Biochemist: The target is the hemin uptake protein HemP from Hyphomicrobiales.

Target sequence: MIEYQPRYQTRTDEMVAELRKAAGAAAPMDPKLVIKRKTAEIATAMALLHGGDWRVQVDHHAGMVLVVRR

Starting nanobody, numbered sequentially along the chain: QVQLVESGGGVVQPGRSLRLSCAASGSISSFNVLGWYRQAPGKQRELVASILTSNGFTNYADSVKGRFTISRDNSKNTMYLQMNSLKPEDTAVYYCYASRFLSETDDGQELKSYWGQGTQVTVSS

Structural biologist: All the structures and outcomes here are computed, and none has been checked by experiment.

Biochemist: What happens with isoleucine in place of the nanobody's Val33, in CDR1, and tyrosine in place of Leu111, in CDR3?

Structural biologist: The modelled interface deteriorates sharply, leaving no reliable pose. In the starting design, Val33 rests against the target's Leu48, while Leu111 touches its Ala43 and Trp54 and hydrogen-bonds to Trp54, backbone to backbone. Either larger side chain might crowd its site.

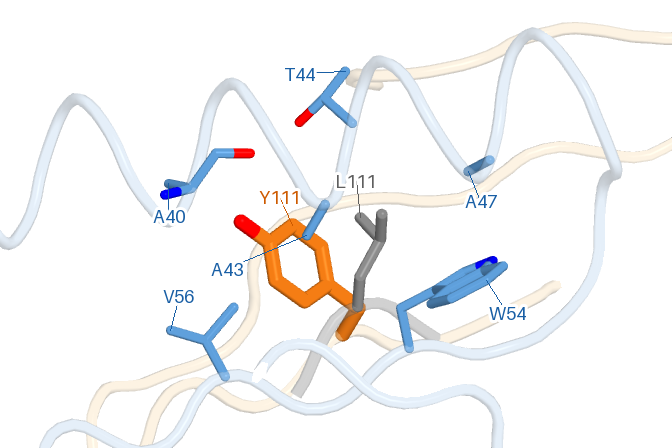
Tyrosine 111 overlaid on the earlier pose near Ala43 and Trp54, with the old side chain gray, the new one orange and target residues blue. Here and below, any dashes link polar atoms that lie close in one sampled model; the text goes by what most predictions agree on, which may be fewer bonds.

Biochemist: And aspartate in place of Glu104 with serine in place of Asp106, both in CDR3?

Structural biologist: Predicted binding is essentially unchanged. Aspartate keeps the salt bridge to the target's Lys36, though not glutamate's packing, and neither residue at 106 makes a lasting contact. The starting design remains the running best.

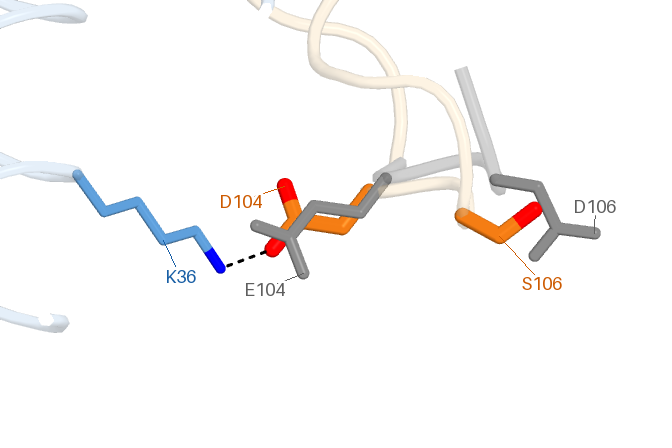
Aspartate 104 and serine 106, with the target's Lys36.

Biochemist: What about aspartate in place of Glu110, in the same loop?

Structural biologist: The modelled interface improves, and this becomes the running best. The shorter acid stops packing against the target's Arg55 but keeps salt bridges to it and Arg70. The nanobody may settle differently: its Val33 now reaches the target's Ala47, and its Tyr37 and Tyr97 gain hydrogen bonds to the backbone of the target's Gly51 and Gly52, respectively.

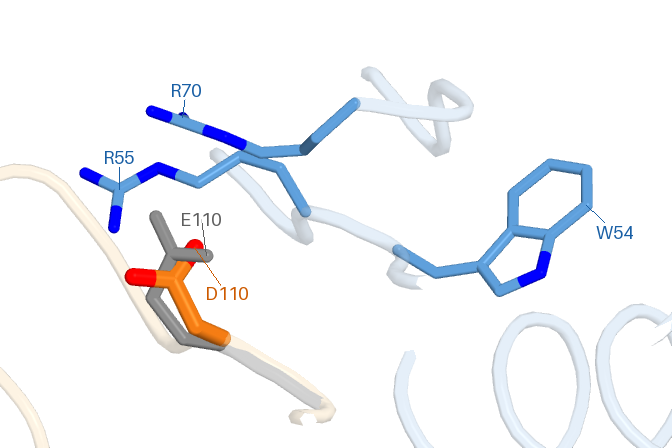
Aspartate 110, with the target's Trp54, Arg55 and Arg70.

Biochemist: How does isoleucine in place of Ser50, in CDR2, fare with threonine in place of Glu104?

Structural biologist: Predicted binding is greatly reduced, with no dependable pose. Ser50 hydrogen-bonds to the backbone of the target's Leu48, which isoleucine's side chain cannot do, and threonine lacks the charge to pair with its Lys36. Either loss could matter.

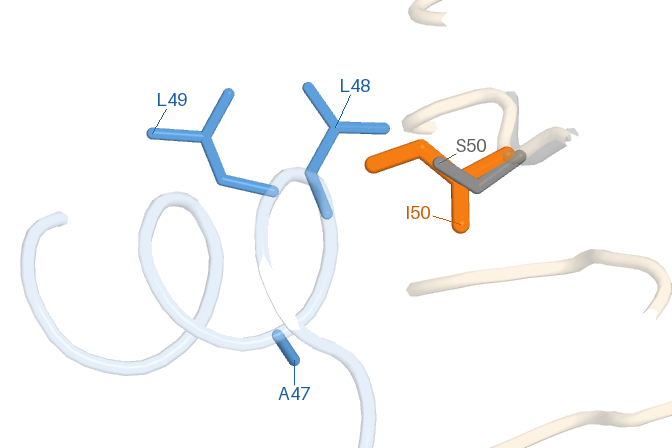
Isoleucine 50 overlaid on the earlier pose, near the target's Ala47, Leu48 and Leu49.

Biochemist: Suppose valine goes in place of Ser50 and tyrosine in place of Leu111?

Structural biologist: That is predicted to destabilize the complex severely, and no convincing arrangement emerges. Valine removes the hydroxyl facing the target's Leu48, while tyrosine brings a bulky ring toward its Ala43 and Trp54.

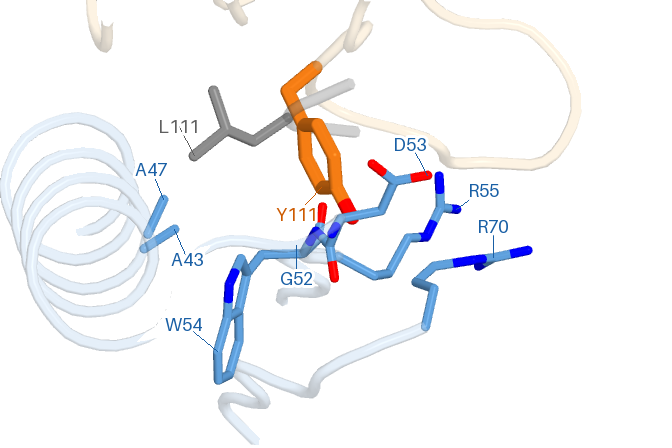
Tyrosine 111 overlaid on the earlier pose, near the target's Ala43, Ala47 and Trp54.

Biochemist: What about tyrosine in place of Asp110 and phenylalanine in place of Leu111?

Structural biologist: The pair is predicted to be highly deleterious, leaving the pose uncertain. Tyrosine gives up the charge that pairs with the target's Arg55 and Arg70, and adjacent rings may fit poorly along its strand.

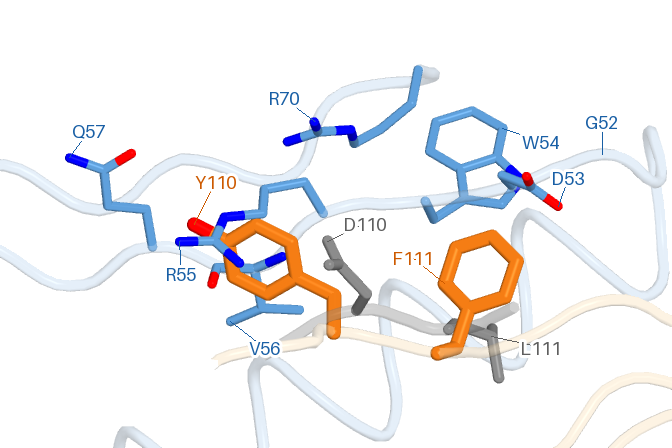
Tyrosine 110 and phenylalanine 111 overlaid on the earlier pose, near the target's Trp54, Arg55 and Arg70.

Biochemist: And aspartate in place of Val33, with tyrosine in place of Glu104?

Structural biologist: Predicted binding falls steeply, and no placement is trustworthy. Aspartate would put a charge against the target's nonpolar Ala47 and Leu48, probably at a cost in lost hydration. Tyrosine also forfeits the salt bridge to its Lys36.

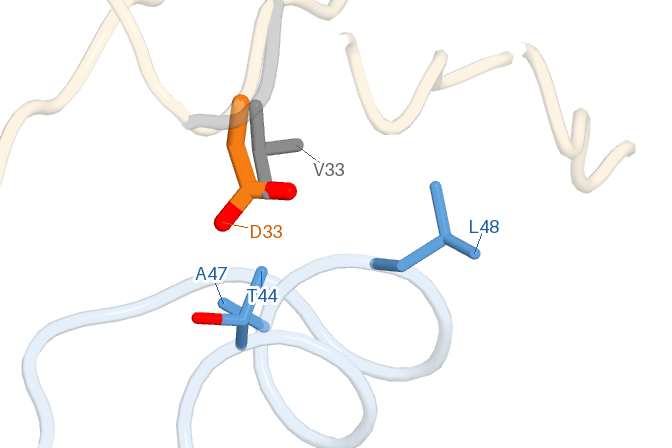
Aspartate 33 overlaid on the earlier pose, near the target's Thr44, Ala47 and Leu48.

Biochemist: What comes of alanine in place of Ser50 and phenylalanine in place of Leu111?

Structural biologist: The modelled interface deteriorates badly, without a credible pose. Alanine is too small to suggest crowding, so the missing hydrogen bond to the target's Leu48, the ring at 111, or both may be responsible.

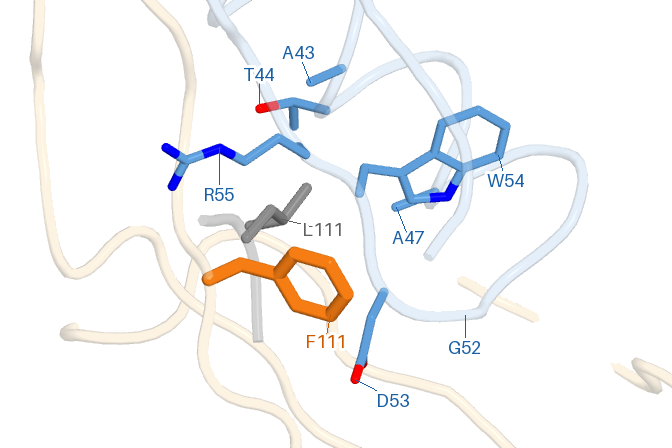
Phenylalanine 111 overlaid on the earlier pose, near the target's Ala43, Thr44 and Trp54.

Biochemist: How about leucine in place of Val33 and valine in place of Asn59, in CDR2?

Structural biologist: Predicted binding is reduced. Leucine reaches further along the target's helix, adding Thr44. Valine still touches the target's Leu48 but loses asparagine's hydrogen bond to that backbone and its contact with Leu49. The extra nonpolar contact apparently doesn't compensate.

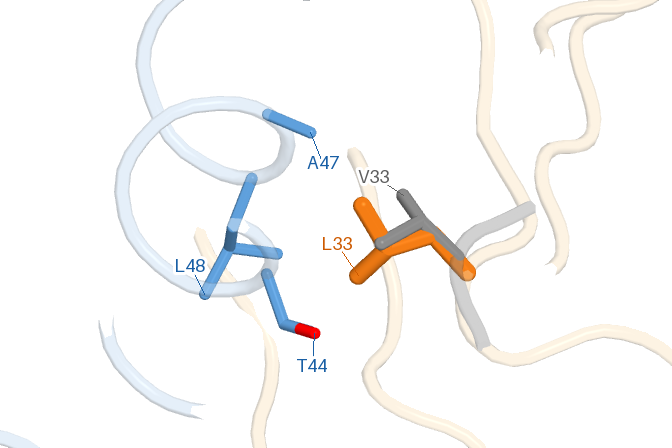
Leucine 33, with the target's Thr44, Ala47 and Leu48.

Biochemist: And leucine in place of Gln109, in CDR3, with glutamate in place of Asp110?

Structural biologist: This trial is predicted to destabilize the complex. Leucine keeps the backbone hydrogen bond to the target's Val56, and glutamate still pairs with its arginines, but the nanobody loses Tyr97's hydrogen bond and Asp107's salt bridge. That fits the earlier preference for aspartate, though leucine may contribute.

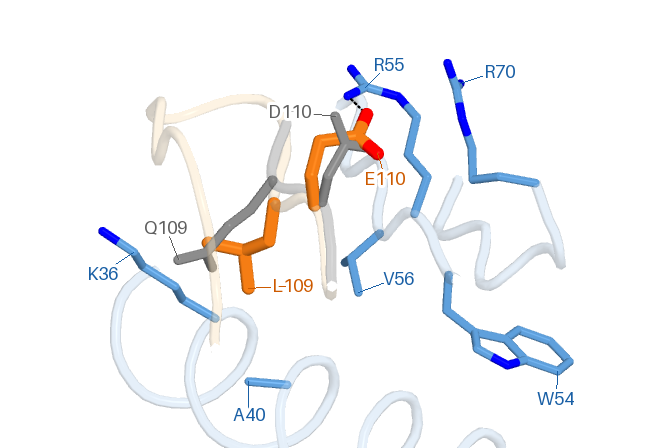
Leucine 109 and glutamate 110, with the target's Arg55, Val56 and Arg70.

Biochemist: What about threonine in place of Val33 and isoleucine in place of Leu52, in CDR2?

Structural biologist: Together they are predicted to be roughly neutral, so the running best stands. Threonine, shaped like valine, keeps contact with the target's Leu48 but not Ala47, while isoleucine loses leucine's hold on Leu48. Hydrogen bonds shift too: the nanobody's Ser50 loses its bond, but its Asn32 gains one to the target's Thr44, perhaps offsetting the losses.

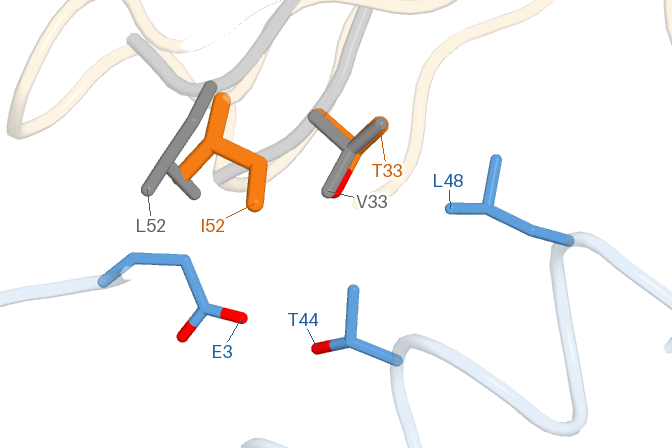
Threonine 33 and isoleucine 52 near the target's Thr44 and Leu48, with the old binder overlaid on the new pose.

Biochemist: Now tyrosine in place of Asn32, in CDR1, and methionine in place of Phe57, in CDR2?

Structural biologist: Predicted binding drops heavily, and the pose becomes unreliable. Asn32 only grazes the target's Thr44, whereas Phe57 lies against its Leu48. Tyrosine may not fit, or flexible methionine may cover Leu48 less well than a ring.

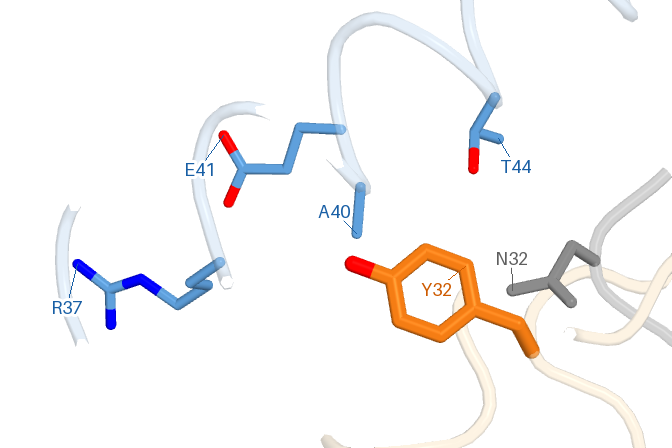
Tyrosine 32, with the target's Ala40, Glu41 and Thr44.

Biochemist: What do isoleucine in place of Gly108 and methionine in place of Gln109 do in CDR3?

Structural biologist: They are predicted to stabilize the complex, and both enter the running best. Glycine hardly meets the target, whereas isoleucine leans on its Arg55. Methionine keeps the backbone bond to the target's Val56 and adds packing against Lys36, Ala40 and Val56. The nanobody's Asp107 also gains a backbone bond to the target's Val58. Added nonpolar contact and longer strand pairing seem to outweigh the salt bridges lost by Glu104 and Asp107.

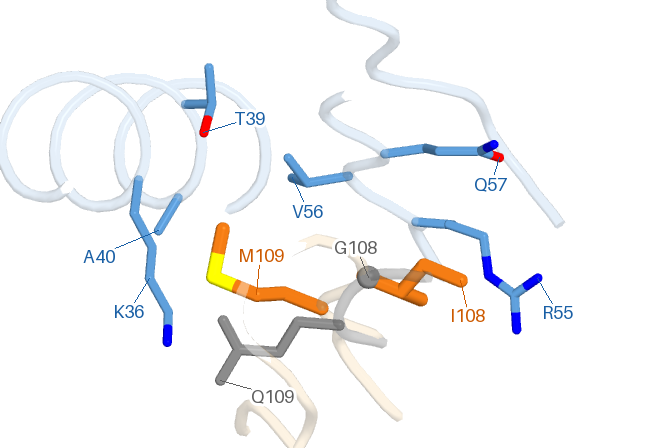
Isoleucine 108 and methionine 109, with the target's Lys36, Ala40, Arg55 and Val56.

Biochemist: And valine in place of Tyr97 with glutamine in place of Ser113, toward the ends of CDR3?

Structural biologist: The modelled interface improves greatly, and both mutations join the running best. Valine gives up tyrosine's hydrogen bond to the target's Gly52. Glutamine keeps the bond to Gly52 and the backbone bond to the target's Asp53, and trades serine's side-chain bond with Asp53 for packing on Gly52. The nanobody's Glu104 regains its salt bridge. Removing the ring may give glutamine room, but neither mutation can be credited alone.

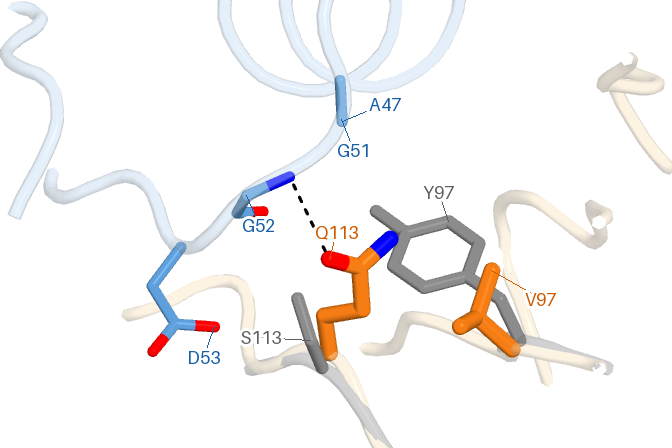
Valine 97 and glutamine 113, with the target's Gly51, Gly52 and Asp53.

Biochemist: What about leucine in place of Ile108 and phenylalanine in place of Leu111?

Structural biologist: The combination is predicted to be deleterious. Leucine 108 adds contact with the target's Gln57. Phenylalanine keeps the backbone bond but moves from the target's Ala43 onto Thr44, Ala47 and Trp54. The nanobody's Val33 loses Ala47 and its Glu104 loses the target's Lys36, suggesting that the ring fits at its neighbors' expense.

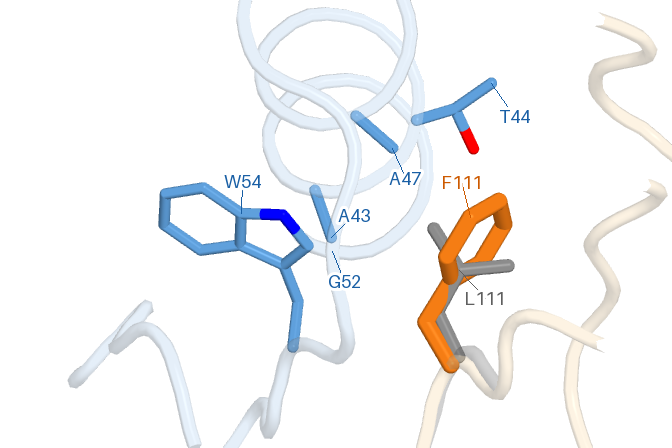
Phenylalanine 111, with the target's Ala43, Thr44, Ala47 and Trp54.

Biochemist: And arginine in place of Leu111, alone?

Structural biologist: Predicted binding is drastically reduced, with no well-defined pose. This trial isolates position 111: leucine sits against the target's Ala43, in a largely nonpolar spot that probably cannot accommodate a long, charged side chain.

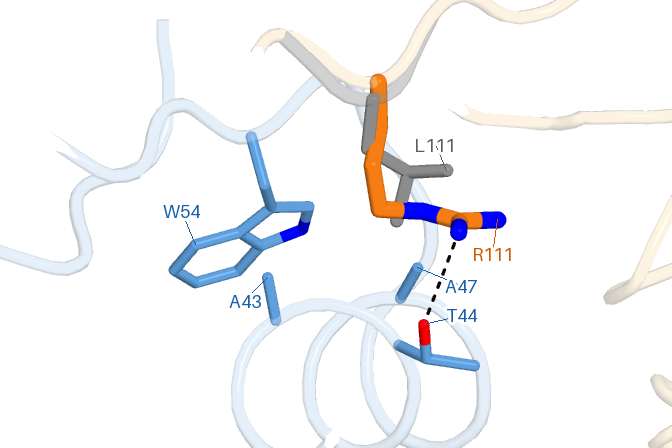
Arginine 111, with the target's Ala43, Thr44, Ala47 and Trp54.

Biochemist: How does lysine in place of Ser50 fare with alanine in place of Asp110?

Structural biologist: The modelled interface deteriorates markedly. Lysine hydrogen-bonds to the backbone of the target's Ala47 instead of Leu48, and alanine loses the salt bridge to its Arg55. The nanobody's framework residues Tyr37 and Leu47 lose their holds on the target's Gly52 and His50, suggesting a displaced fit despite gains elsewhere.

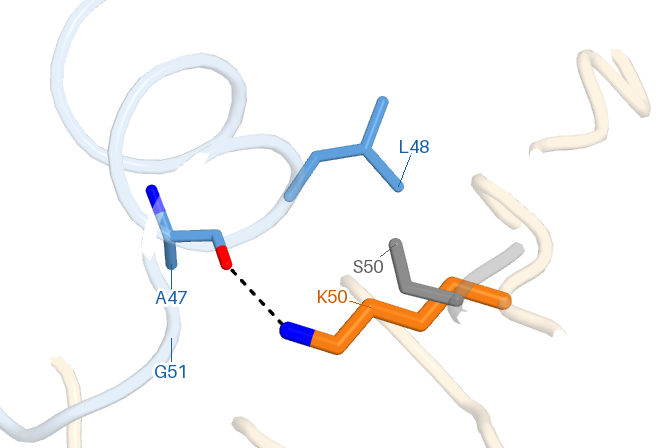
Lysine 50, with the target's Ala47, Leu48 and Gly51.

Biochemist: What about tryptophan in place of Val33 and glutamine in place of Asn59?

Structural biologist: They are predicted to destabilize the complex strongly. Tryptophan touches the target's Thr44 and Leu48 but loses Ala47, and glutamine makes no lasting contact. Asn59's hydrogen bond to the Leu48 backbone disappears, as does Ser50's, perhaps because the large ring pushes the helix away.

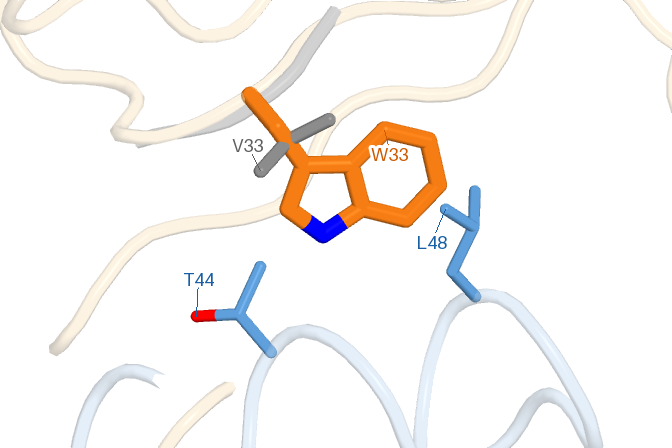
Tryptophan 33 near the target's Thr44 and Leu48, with the old binder overlaid on the new pose.

Biochemist: Which design comes out best overall?

Structural biologist: The one carrying Val97, Ile108, Met109, Asp110 and Gln113, whose predicted binding is greatly improved over the start.

Its sequence: QVQLVESGGGVVQPGRSLRLSCAASGSISSFNVLGWYRQAPGKQRELVASILTSNGFTNYADSVKGRFTISRDNSKNTMYLQMNSLKPEDTAVYYCVASRFLSETDDIMDLKQYWGQGTQVTVSS

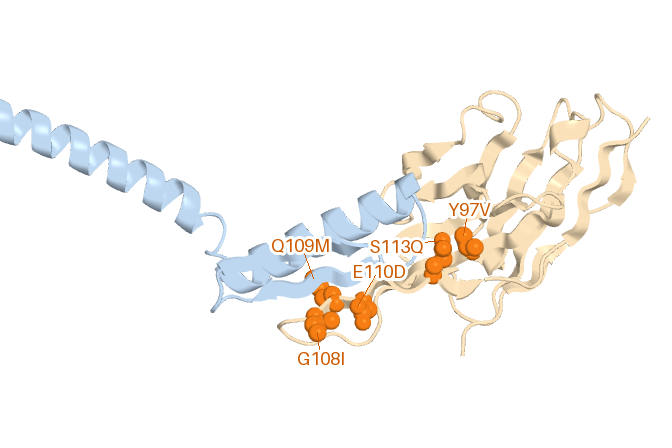
The final complex, with the target pale blue, the binder pale orange and side chains that differ from the start as orange spheres.

Biochemist: So what does this target want from a binder?

Structural biologist: The predictions favor a CDR3 that pairs backbone to backbone with the target's Trp54, Val56 and Val58. Along that loop, they favor acids at 104 and 110 for the target's Lys36 and Arg55, nonpolar isoleucine and methionine at 108 and 109, and leucine at 111 against its Ala43. Glutamine at 113, together with valine at 97, suits the target's Gly52 loop.

Around the target's Leu48, they favor a compact, uncharged residue at 33, nonpolar cover such as Phe57, and Ser50 and Asn59 to bond with the exposed backbone. They disfavor arginine at 111 and, less certainly because those mutations come in pairs, rings at 111, bulk or charge at 33, replacing Ser50 or Asn59, and losing the acid at 110.